# A nanobody on the helix and strand face of an acylphosphatase

Target, a bacterial acylphosphatase (Deltaproteobacteria; possibly one domain of the full protein): MRENDKKAFRFKVTGRVQGVAYRYYAQKKANELGVNGWIRNLSDGSVEGVVEGEEDAAIGFITWCKEGPRMAIVESIDIEPIEVEGFTEFSIKS

Binder, the starting nanobody: QVQLVETGGGLVQPGGSLRLSCTASGFISSSNLATWYRQAPGKQRELVAVIIGRDGLTNYTDSVRGRFTISRDNTKNMVYLQMNSLKPEDTAVYYCNVASASSWGQGTQVTVSS

Modelled complex:
Amino acid sequence: MRENDKKAFRFKVTGRVQGVAYRYYAQKKANELGVNGWIRNLSDGSVEGVVEGEEDAAIGFITWCKEGPRMAIVESIDIEPIEVEGFTEFSIKS
Amino acid sequence: QVQLVETGGGLVQPGGSLRLSCTASGFISSSNLATWYRQAPGKQRELVAVIIGRDGLTNYTDSVRGRFTISRDNTKNMVYLQMNSLKPEDTAVYYCNVASASSWGQGTQVTVSS
């Protein structure tokens, strides 16, 4: 893997996305794809995070985020390209 | 709220081309994710192509890479799928989706047959 080909995105999903194991399944998907970053619940009911990894893998993760786990209803996703920071894991923040 | 209408499908011979269009009524975010999926009879819906942003990054499922091109025109709220070198295996109902849509449109049937 070439480190200089990494991409990073900030994302925020809205809908029925808390209380449906979203962050657990997002971490599982991130590990499956080999991407790093973090994810957390926000007080307004949304979920936000950062994903960083090889371009195809990061795009795959974002595509999964729009679908979400089975119990989620994702109404929208907002995505912003950001600078690579150098994360070494995909963590769930409280 | 966001309504999706897919058009451009049809019957075409192997090796032919079609251009699918997706019109999204309502509000579309400028940081958009747009996708094309397809579903053949008796199979699960599968991702075909994805584009992030106006001129952003694209990705494709392996079976269509090099043959299909996703694009979009944010000023017209349109998403496109140019399909070249069509094969019988591409026969399916094609659906688009966008970042702000929570439901599917009716899709557009693509049939590739001699």
């Amino acid at each position: 893997m070439r480190e200089n080909d990494k991409k990073a995105f900030r994302f925020k999903v809205t809908g029925r996305v808390q209380g449906v194991a979203y962050r657990y399944y997002a971490q599982k998907k991130a590990n499956e794809l080999g991407v790093n970053g973090w994810i957390r619940n926000l007080s307004d009911g949304s979920v936000e995070g950062v994903v960083e990894g090889e371009e195809d893998a990061a795009i795959g993760f974002i595509t999964w985020c729009k679908e979400g786990p089975r119990m989620a209803i994702v109404e929208s996703i907002d995505i912003e390209p950001i600078e690579v920071e150098g994360f070494t894991e995909f963590s769930i923040k409280s | 709220q966001v309504q999706l209408v897919e058009t451009g499908g049809g019957l075409v011979q192997p090796g032919g081309s079609l251009r699918l269009s997706c019109t999204a009524s309502g509000f579309i975010s400028s940081s958009n994710l747009a996708t094309w999926y397809r579903q053949a009879p008796g199979k699960q819906r599968e991702l075909v192509a994805v584009i992030i942003g106006r001129d952003g990054l694209t990705n494709y499922t392996d079976s269509v890479r090099g043959r299909f091109t996703i694009s979009r025109d944010n000023t017209k709220n349109m998403v496109y799928l140019q399909m070249n070198s069509l094969k019988p295996e591409d026969t399916a109902v094609y659906y688009c989706n966008v970042a702000s849509a929570s439901s599917w449109g009716q899709g557009t049937q693509v049939t590739v047959s001699s």

Acylphosphatases are small enzymes that hydrolyse acylphosphates. Our question is how a nanobody can hold on to this one. Residues are numbered sequentially along each chain as shown, not by an antibody scheme.

Look at the site first. One part is a helical surface, where the target's Ile59, Ile62 and Thr63 lie near the charged Glu55, Asp56 and Lys66. Beside it are strands carrying Lys7, Phe9, Glu75, Ile77 and Ile79. So the surface is greasy in the middle, with charges around it.

In the starting model, the binder's CDR2 covers much of the greasy part: Val50 rests on the target's Ile59, Ile52 on Phe9, Ile59, Ile62 and Ile79, and Leu57 on Lys7, Phe9, Glu55 and Ile59. In CDR1, Leu33 meets Lys66 and Ile77. In CDR3, Ala99 pairs backbone to backbone with Ile77.

All the structures here, and every gain, loss or tie in binding, are computed estimates; nothing has been measured. Each round is compared with the reference, meaning the best design so far.

## CDR3 along the target's edge strand

Problem: The binder's Ser100 lies in CDR3, lightly touching the target's Lys66, Glu75 and Ser76. Which direction does the predicted affinity for the target move with p.Ser100Ala?

Solution: Downward, and by a large margin in the prediction. The model finds no dependable placement for the variant. Alanine removes a small polar group, but the old contacts are so light that they do not explain a fall of this size. The reference is unchanged.

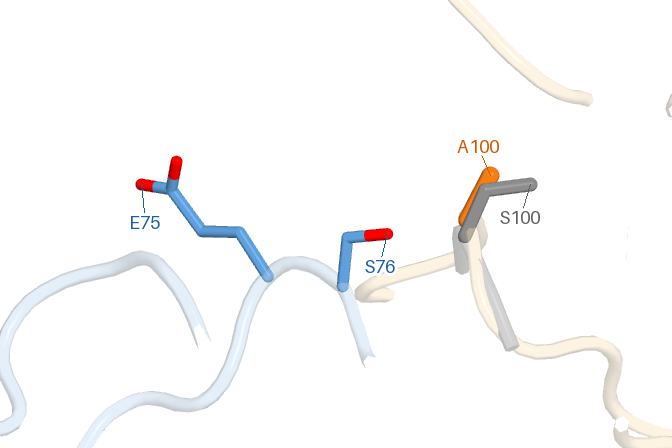
Close-up of p.Ser100Ala with the target's Glu75 and Ser76; the old side chain is gray, the new one orange and the target's residues blue. Each close-up shows one of several predicted models, with close polar atoms joined by dashes; the text follows the consensus of the predictions, so the two can differ.

Problem: Two changes arrive together, p.Ser31Gly in CDR1 and p.Ala99Glu in CDR3. Ser31 grazes the target's Asp78 and Ile79, while Ala99 packs against Ile77 and shares the backbone pairing with it. Determine whether predicted binding rises after the pair.

Solution: No, it is predicted to fall steeply, with no trustworthy pose. A charged glutamate probably sits poorly against greasy Ile77, though the round cannot separate the two changes. The reference stands.

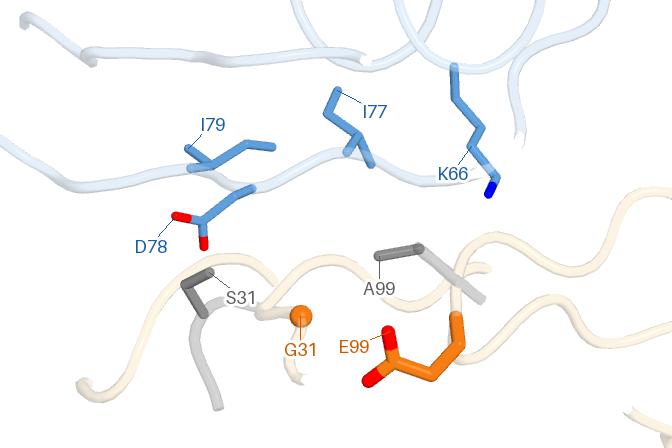
Close-up of p.Ala99Glu and p.Ser31Gly with the target's Lys66, Ile77, Asp78 and Ile79.

Problem: Now take p.Ser29Phe in CDR1 with p.Ser102Leu in CDR3. Ser29 has no lasting contact with the target; Ser102 packs on Glu75. Would this pair be considered affinity-maturing in the prediction?

Solution: No, it is predicted to erode affinity severely, and the interface is not modelled with confidence. Leucine gives up serine's polarity beside a charged glutamate, which may hurt, but the new phenylalanine could equally be responsible. The reference keeps both serines.

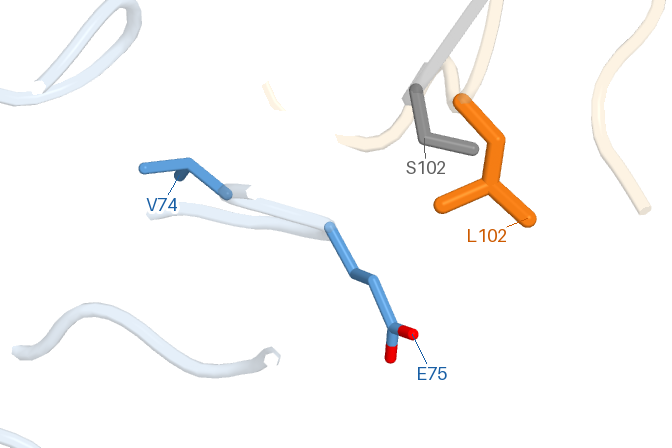
Close-up of p.Ser102Leu, laid onto the earlier design's pose, with the target's Val74 and Glu75.

Problem: Two more CDR3 positions change, p.Asn97Trp and p.Ala101Asp. Asn97 lightly touches the target's Lys66, and the backbone of Ala101 hydrogen-bonds to that same lysine. Tag the double variant with one of: better, worse, tie.

Solution: Worse, and far worse by the model's estimate, again without a pose to rely on. An aspartate near a lysine might look attractive on charge alone, so the contacts do not explain the result, and the changes cannot be told apart. The reference stays as it was.

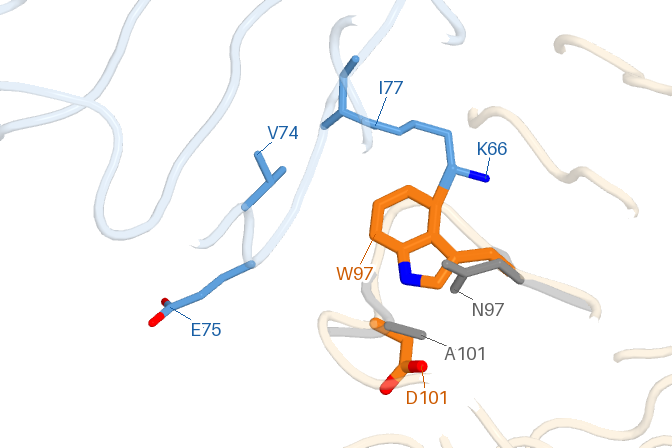
Close-up of p.Asn97Trp and p.Ala101Asp with the target's Lys66, Val74, Glu75 and Ile77.

Problem: Return to Ala99, with its backbone pairing and its small side chain against the target's Ile77. This time it changes alone. Which direction does predicted affinity move with p.Ala99Tyr?

Solution: Downward, again by a large predicted margin, and no convincing pose emerges. Tyrosine is far bulkier than alanine, so the likely reason is lack of room where the two chains run close. Ala99 remains in the reference.

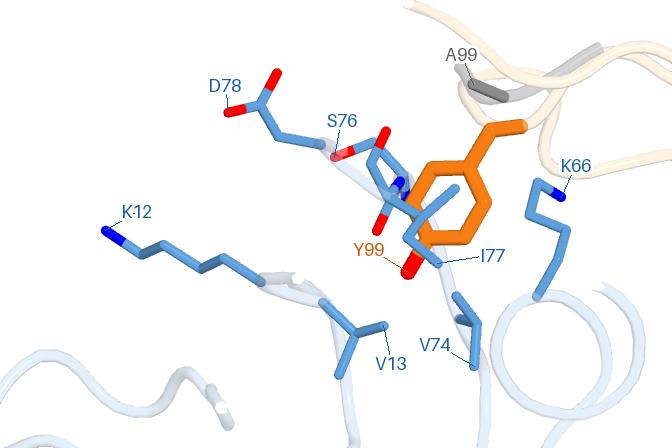
Close-up of p.Ala99Tyr, laid onto the earlier design's pose, with the target's Lys12, Val13, Lys66, Val74, Ser76, Ile77 and Asp78.

## CDR2 over the greasy patch

Problem: In CDR2, the binder's Val50 packs on the target's Ile59. Determine whether predicted binding rises after p.Val50Leu, which keeps the side chain greasy but makes it slightly larger.

Solution: No, it is predicted to fall a long way, and the modelled pose is lost. Since both residues are hydrophobic, size or shape is the likelier problem. Valine stays in the reference.

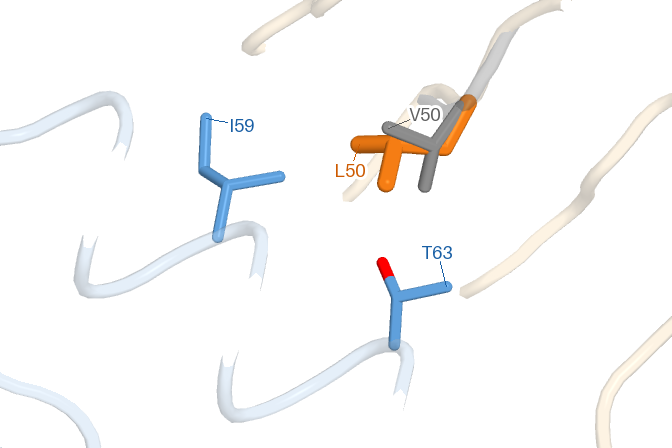
Close-up of p.Val50Leu, laid onto the earlier design's pose, with the target's Ile59 and Thr63.

Problem: Leu57, also in CDR2, packs on the target's Lys7, Phe9, Glu55 and Ile59. Would p.Leu57Gln be considered an affinity-maturing change by the model?

Solution: No, it is predicted to erode affinity heavily, leaving no reliable interface. Glutamine is nearly as long as leucine but polar, so it probably makes a poor partner for Phe9 and Ile59. The reference keeps leucine.

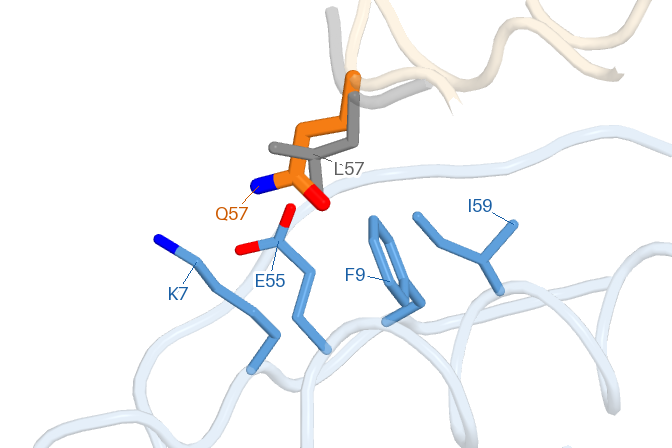
Close-up of p.Leu57Gln, laid onto the earlier design's pose, with the target's Lys7, Phe9, Glu55 and Ile59.

Problem: Next door, the binder's Thr58 only brushes the target's Ile59. Tag the p.Thr58Glu variant with one of: better, worse, tie.

Solution: Worse, by a plain predicted margin rather than a collapse. Glu58 now lightly touches the target's Glu55, and elsewhere the binder's Ser102 loses its packing on Glu75. Two negative charges close together are a likely cost. Thr58 stays.

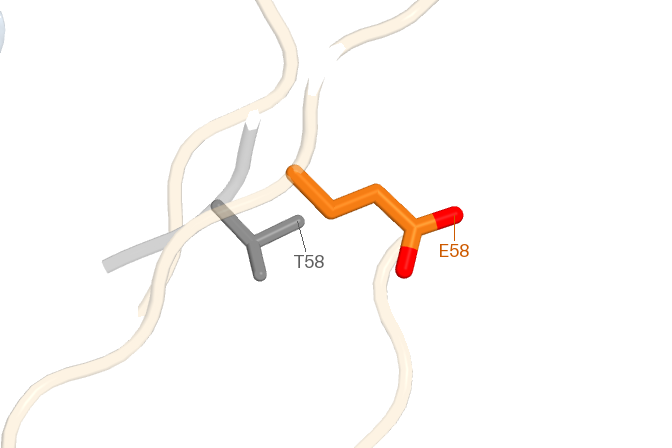
Close-up of p.Thr58Glu, with no target residue near enough to be drawn.

## CDR1 and its neighbours across the site

Problem: In CDR1, Leu33 packs on the target's Lys66 and Ile77; in CDR3, Ser100 lightly touches Lys66, Glu75 and Ser76. Which direction does predicted affinity move with p.Leu33Phe and p.Ser100Asp together?

Solution: Upward, by a plain predicted margin. Phe33 now packs on Ile62, Thr63, Lys66, Ile77 and Ile79, while Asp100 only skims Glu75 and Ser76. The broader greasy contact of the aromatic ring is a plausible reason, but the pair was tested as a unit. Both changes are carried forward, so the reference now has Phe33 and Asp100.

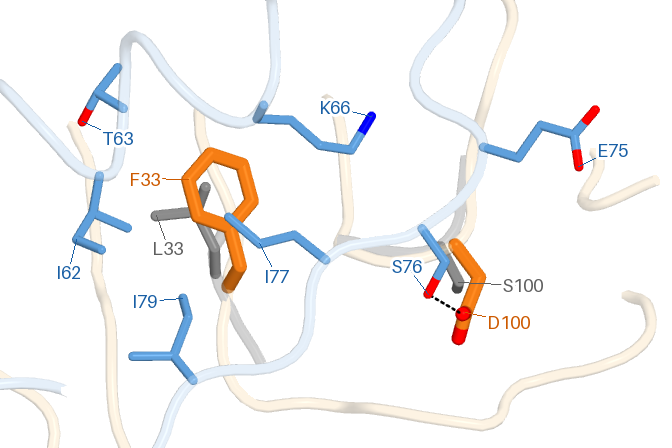
Close-up of p.Leu33Phe and p.Ser100Asp with the target's Ile62, Thr63, Lys66, Glu75, Ser76, Ile77 and Ile79.

Problem: On this new reference, Val50 still packs on the target's Ile59. Determine whether predicted binding rises after p.Val50Ser.

Solution: No, it is predicted to fall sharply, and the pose cannot be trusted. Serine is smaller and polar, so it likely gives up the greasy contact with Ile59. With leucine also failing in the predictions, valine looks like a close fit in both size and character. It remains.

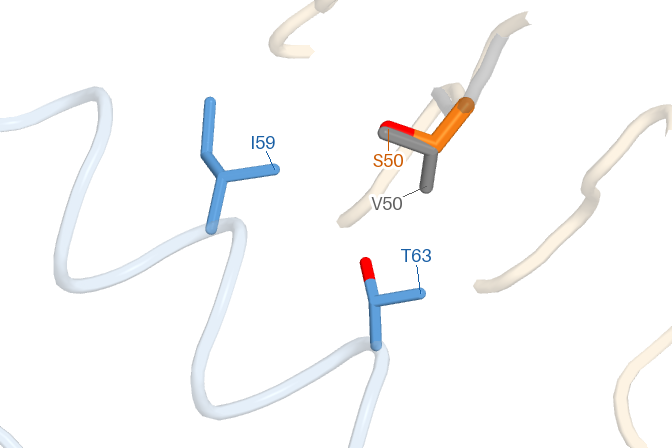
Close-up of p.Val50Ser, laid onto the earlier design's pose, with the target's Ile59 and Thr63.

Problem: The binder's Asn59, in CDR2, packs on the target's Ile59, and Asp100 lightly touches Glu75 and Ser76. Would p.Asn59His with p.Asp100Tyr be considered affinity-maturing in the prediction?

Solution: Yes, the pair is predicted to mature affinity, plainly. His59 hydrogen-bonds to the target's Glu55 and Asp56 and packs on both, as well as on Ile59; Tyr100 packs on Ser76. The binder's Asn32 and the backbone of Arg54 also gain hydrogen bonds to Glu80, while Tyr37 loses its bond to Glu67. A polar histidine ring beside two acids is a sensible match, though Tyr100 may share the credit. Both changes join the reference.

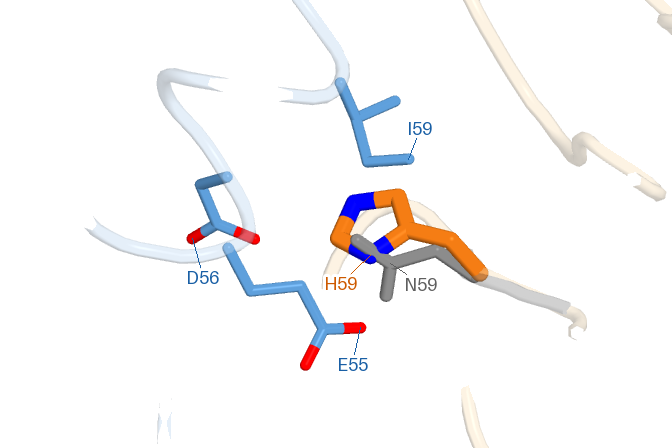
Close-up of p.Asn59His, with the old binder laid onto the new pose, and the target's Glu55, Asp56 and Ile59.

Problem: Phe33 packs on the target's Ile62, Thr63, Lys66, Ile77 and Ile79, while Gly53, in CDR2, skims Ile79, Glu80 and Pro81. Tag the p.Phe33Trp and p.Gly53Met variant with one of: better, worse, tie.

Solution: Worse, by a large predicted margin, with no settled pose. Both new side chains are bigger, so crowding is a reasonable suspicion, but which one causes it stays open. Phe33 and Gly53 are kept.

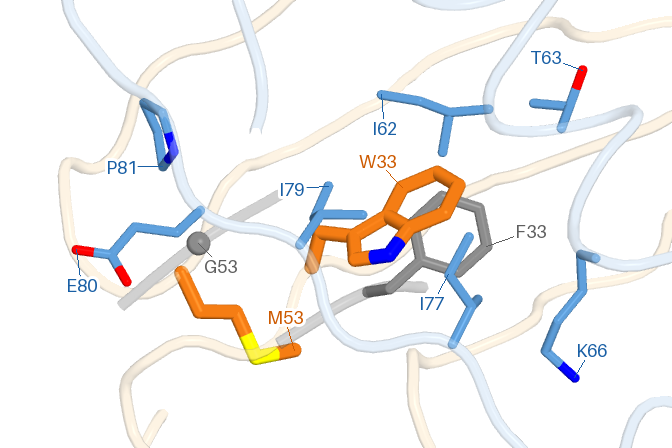
Close-up of p.Phe33Trp and p.Gly53Met with the target's Ile62, Thr63, Lys66, Ile77, Ile79, Glu80 and Pro81.

Problem: Asn97 lightly touches the target's Lys66, and the backbone of Ala101 hydrogen-bonds to it. Which direction does predicted affinity move with p.Asn97Glu and p.Ala101Trp?

Solution: Downward, and far, according to the model. Yet the new contacts look rich: Glu97 forms a salt bridge with Lys66, Trp101 packs on Ile73 and pairs through its backbone with Val74, and the binder's Arg54 forms a salt bridge with Asp78. Against that, Glu97 lies near the like-charged Glu67, and Ala99 loses its backbone pairing with Ile77. That lost pairing may matter, but the contacts do not settle the question. The reference is unchanged.

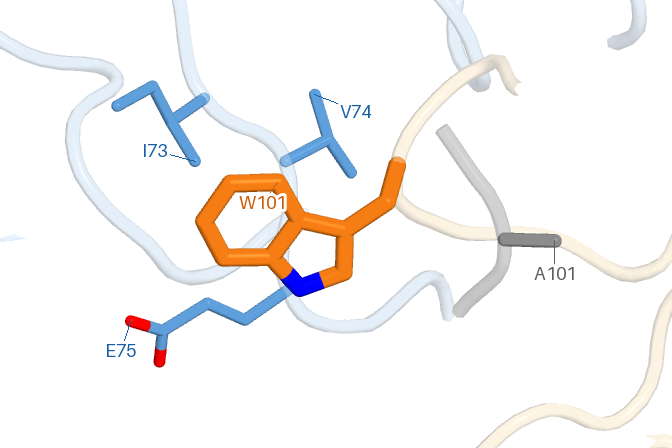
Close-up of p.Ala101Trp, with the old binder laid onto the new pose, and the target's Ile73, Val74 and Glu75.

Problem: Gly53 skims the target's Ile79, Glu80 and Pro81, and Ser102 now lightly touches Lys66, Val74 and Glu75. Determine whether predicted binding rises after p.Gly53Leu with p.Ser102Pro.

Solution: No, it is predicted to drop severely, and the model commits to no pose. Leucine adds bulk where glycine has no side chain, and proline is rigid; either could disturb the fit. Both original residues stay.

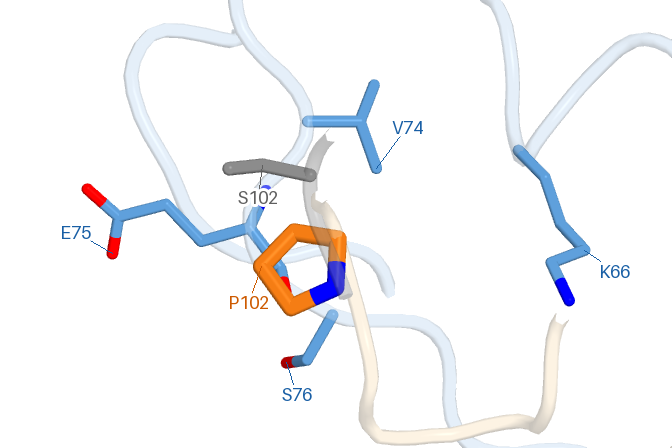
Close-up of p.Ser102Pro with the target's Lys66, Val74, Glu75 and Ser76.

## Position 57 and the strand contact revisited

Problem: In the present reference, Leu57 has shifted and only grazes the target's Pro81. Would p.Leu57Phe be considered an affinity-maturing change by the model?

Solution: Yes, it is predicted to mature affinity, by a plain margin. Phe57 packs on Lys7, Phe9, Glu55 and Pro81. The larger aromatic side chain probably covers the greasy surface better, and here the change stands alone, so the predicted gain belongs to it. Phe57 enters the reference.

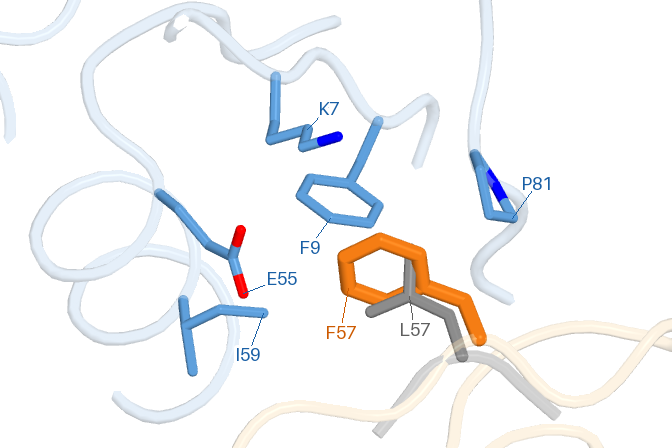
Close-up of p.Leu57Phe with the target's Lys7, Phe9, Glu55, Ile59 and Pro81.

Problem: Phe57 now packs on the target's Lys7, Phe9, Glu55 and Pro81. Tag the p.Phe57Thr variant with one of: better, worse, tie.

Solution: Worse, by a plain predicted margin. Thr57 keeps only a light touch on Pro81. It is smaller and more polar, which likely explains the lost packing. The reference retains Phe57.

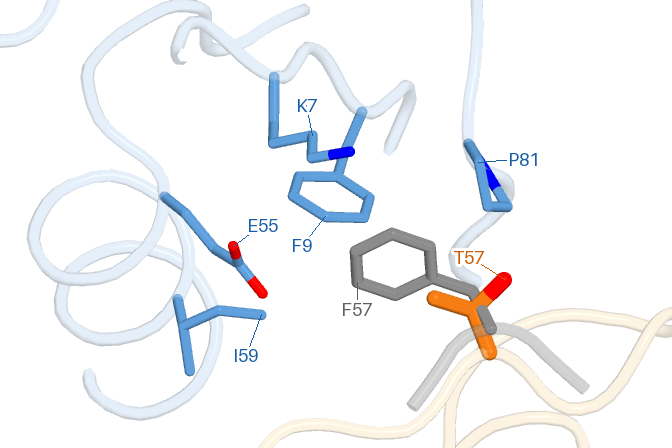
Close-up of p.Phe57Thr with the target's Lys7, Phe9, Glu55, Ile59 and Pro81.

Problem: Thr58 lightly touches the target's Glu55, and Ala99 packs on and pairs with Ile77. Which direction does predicted affinity move with p.Thr58Lys and p.Ala99Phe?

Solution: Downward, by a large predicted margin. Lys58 still only brushes Glu55. Phe99 packs on Ser76 and Ile77, but the backbone pairing with Ile77 is gone, and the binder's Phe33 loses its own contact with Ile77. The bulk of Phe99 may be what disturbs the strand, though Lys58 cannot be cleared. Neither change is kept.

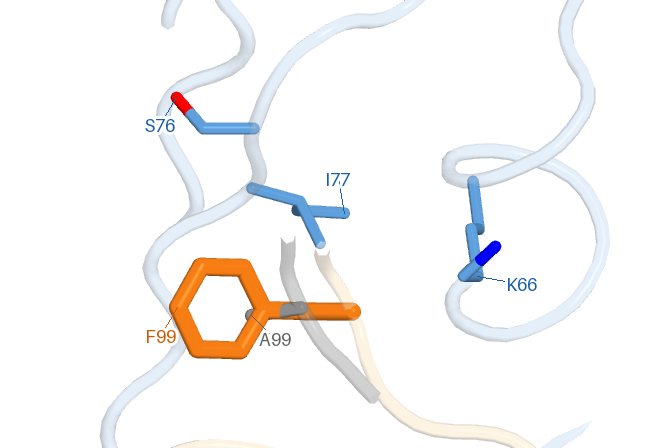
Close-up of p.Ala99Phe with the target's Lys66, Ser76 and Ile77.

## The whole interface

The best design is therefore the reference carrying Phe33, Phe57, His59 and Tyr100, predicted to bind far better than the starting nanobody: QVQLVETGGGLVQPGGSLRLSCTASGFISSSNFATWYRQAPGKQRELVAVIIGRDGFTHYTDSVRGRFTISRDNTKNMVYLQMNSLKPEDTAVYYCNVAYASSWGQGTQVTVSS

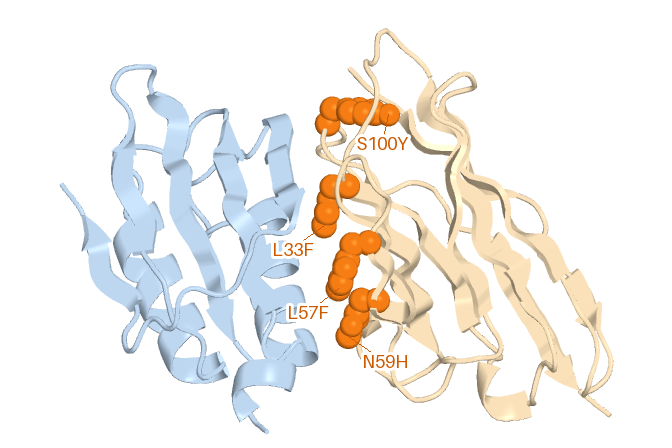
The whole final complex, with the target pale blue, the binder pale orange, and the side chains that differ from the start shown as orange spheres.

What does this target want from a binder? The predictions favor greasy side chains of the right size at its centre. Position 57 gives the clearest lesson: phenylalanine is preferred, and polar glutamine or threonine is not. Position 50 favors valine over both leucine and serine. Position 33 appears to suit phenylalanine, which reaches the target's Ile62, Ile77 and Ile79, but its gain and tryptophan's failure each came with a second change.

At the acidic edge, the predictions favor a side chain that can hydrogen-bond to the target's Glu55 and Asp56. Histidine at 59 does so, sharing its round with Tyr100. Adding negative charge nearby is best avoided, as glutamate at 58 suggests. The final model still has the binder's Asp62 close to the target's Asp56, a possible weak spot.

Along the strand, the predictions favor a small residue at 99, where the backbone pairs with Ile77. Tyrosine fails there alone, and glutamate and phenylalanine fail in company. Position 100 tolerates more: alanine is disfavored, while aspartate and then tyrosine appear in improved pairs. Changes at 53, 97, 101 and 102 all accompany large predicted losses, but always in pairs, so leaving those positions alone is a cautious choice rather than a proven rule. Finally, new contacts are not enough by themselves: a salt bridge to Lys66 does not rescue a design that loses its pairing with Ile77.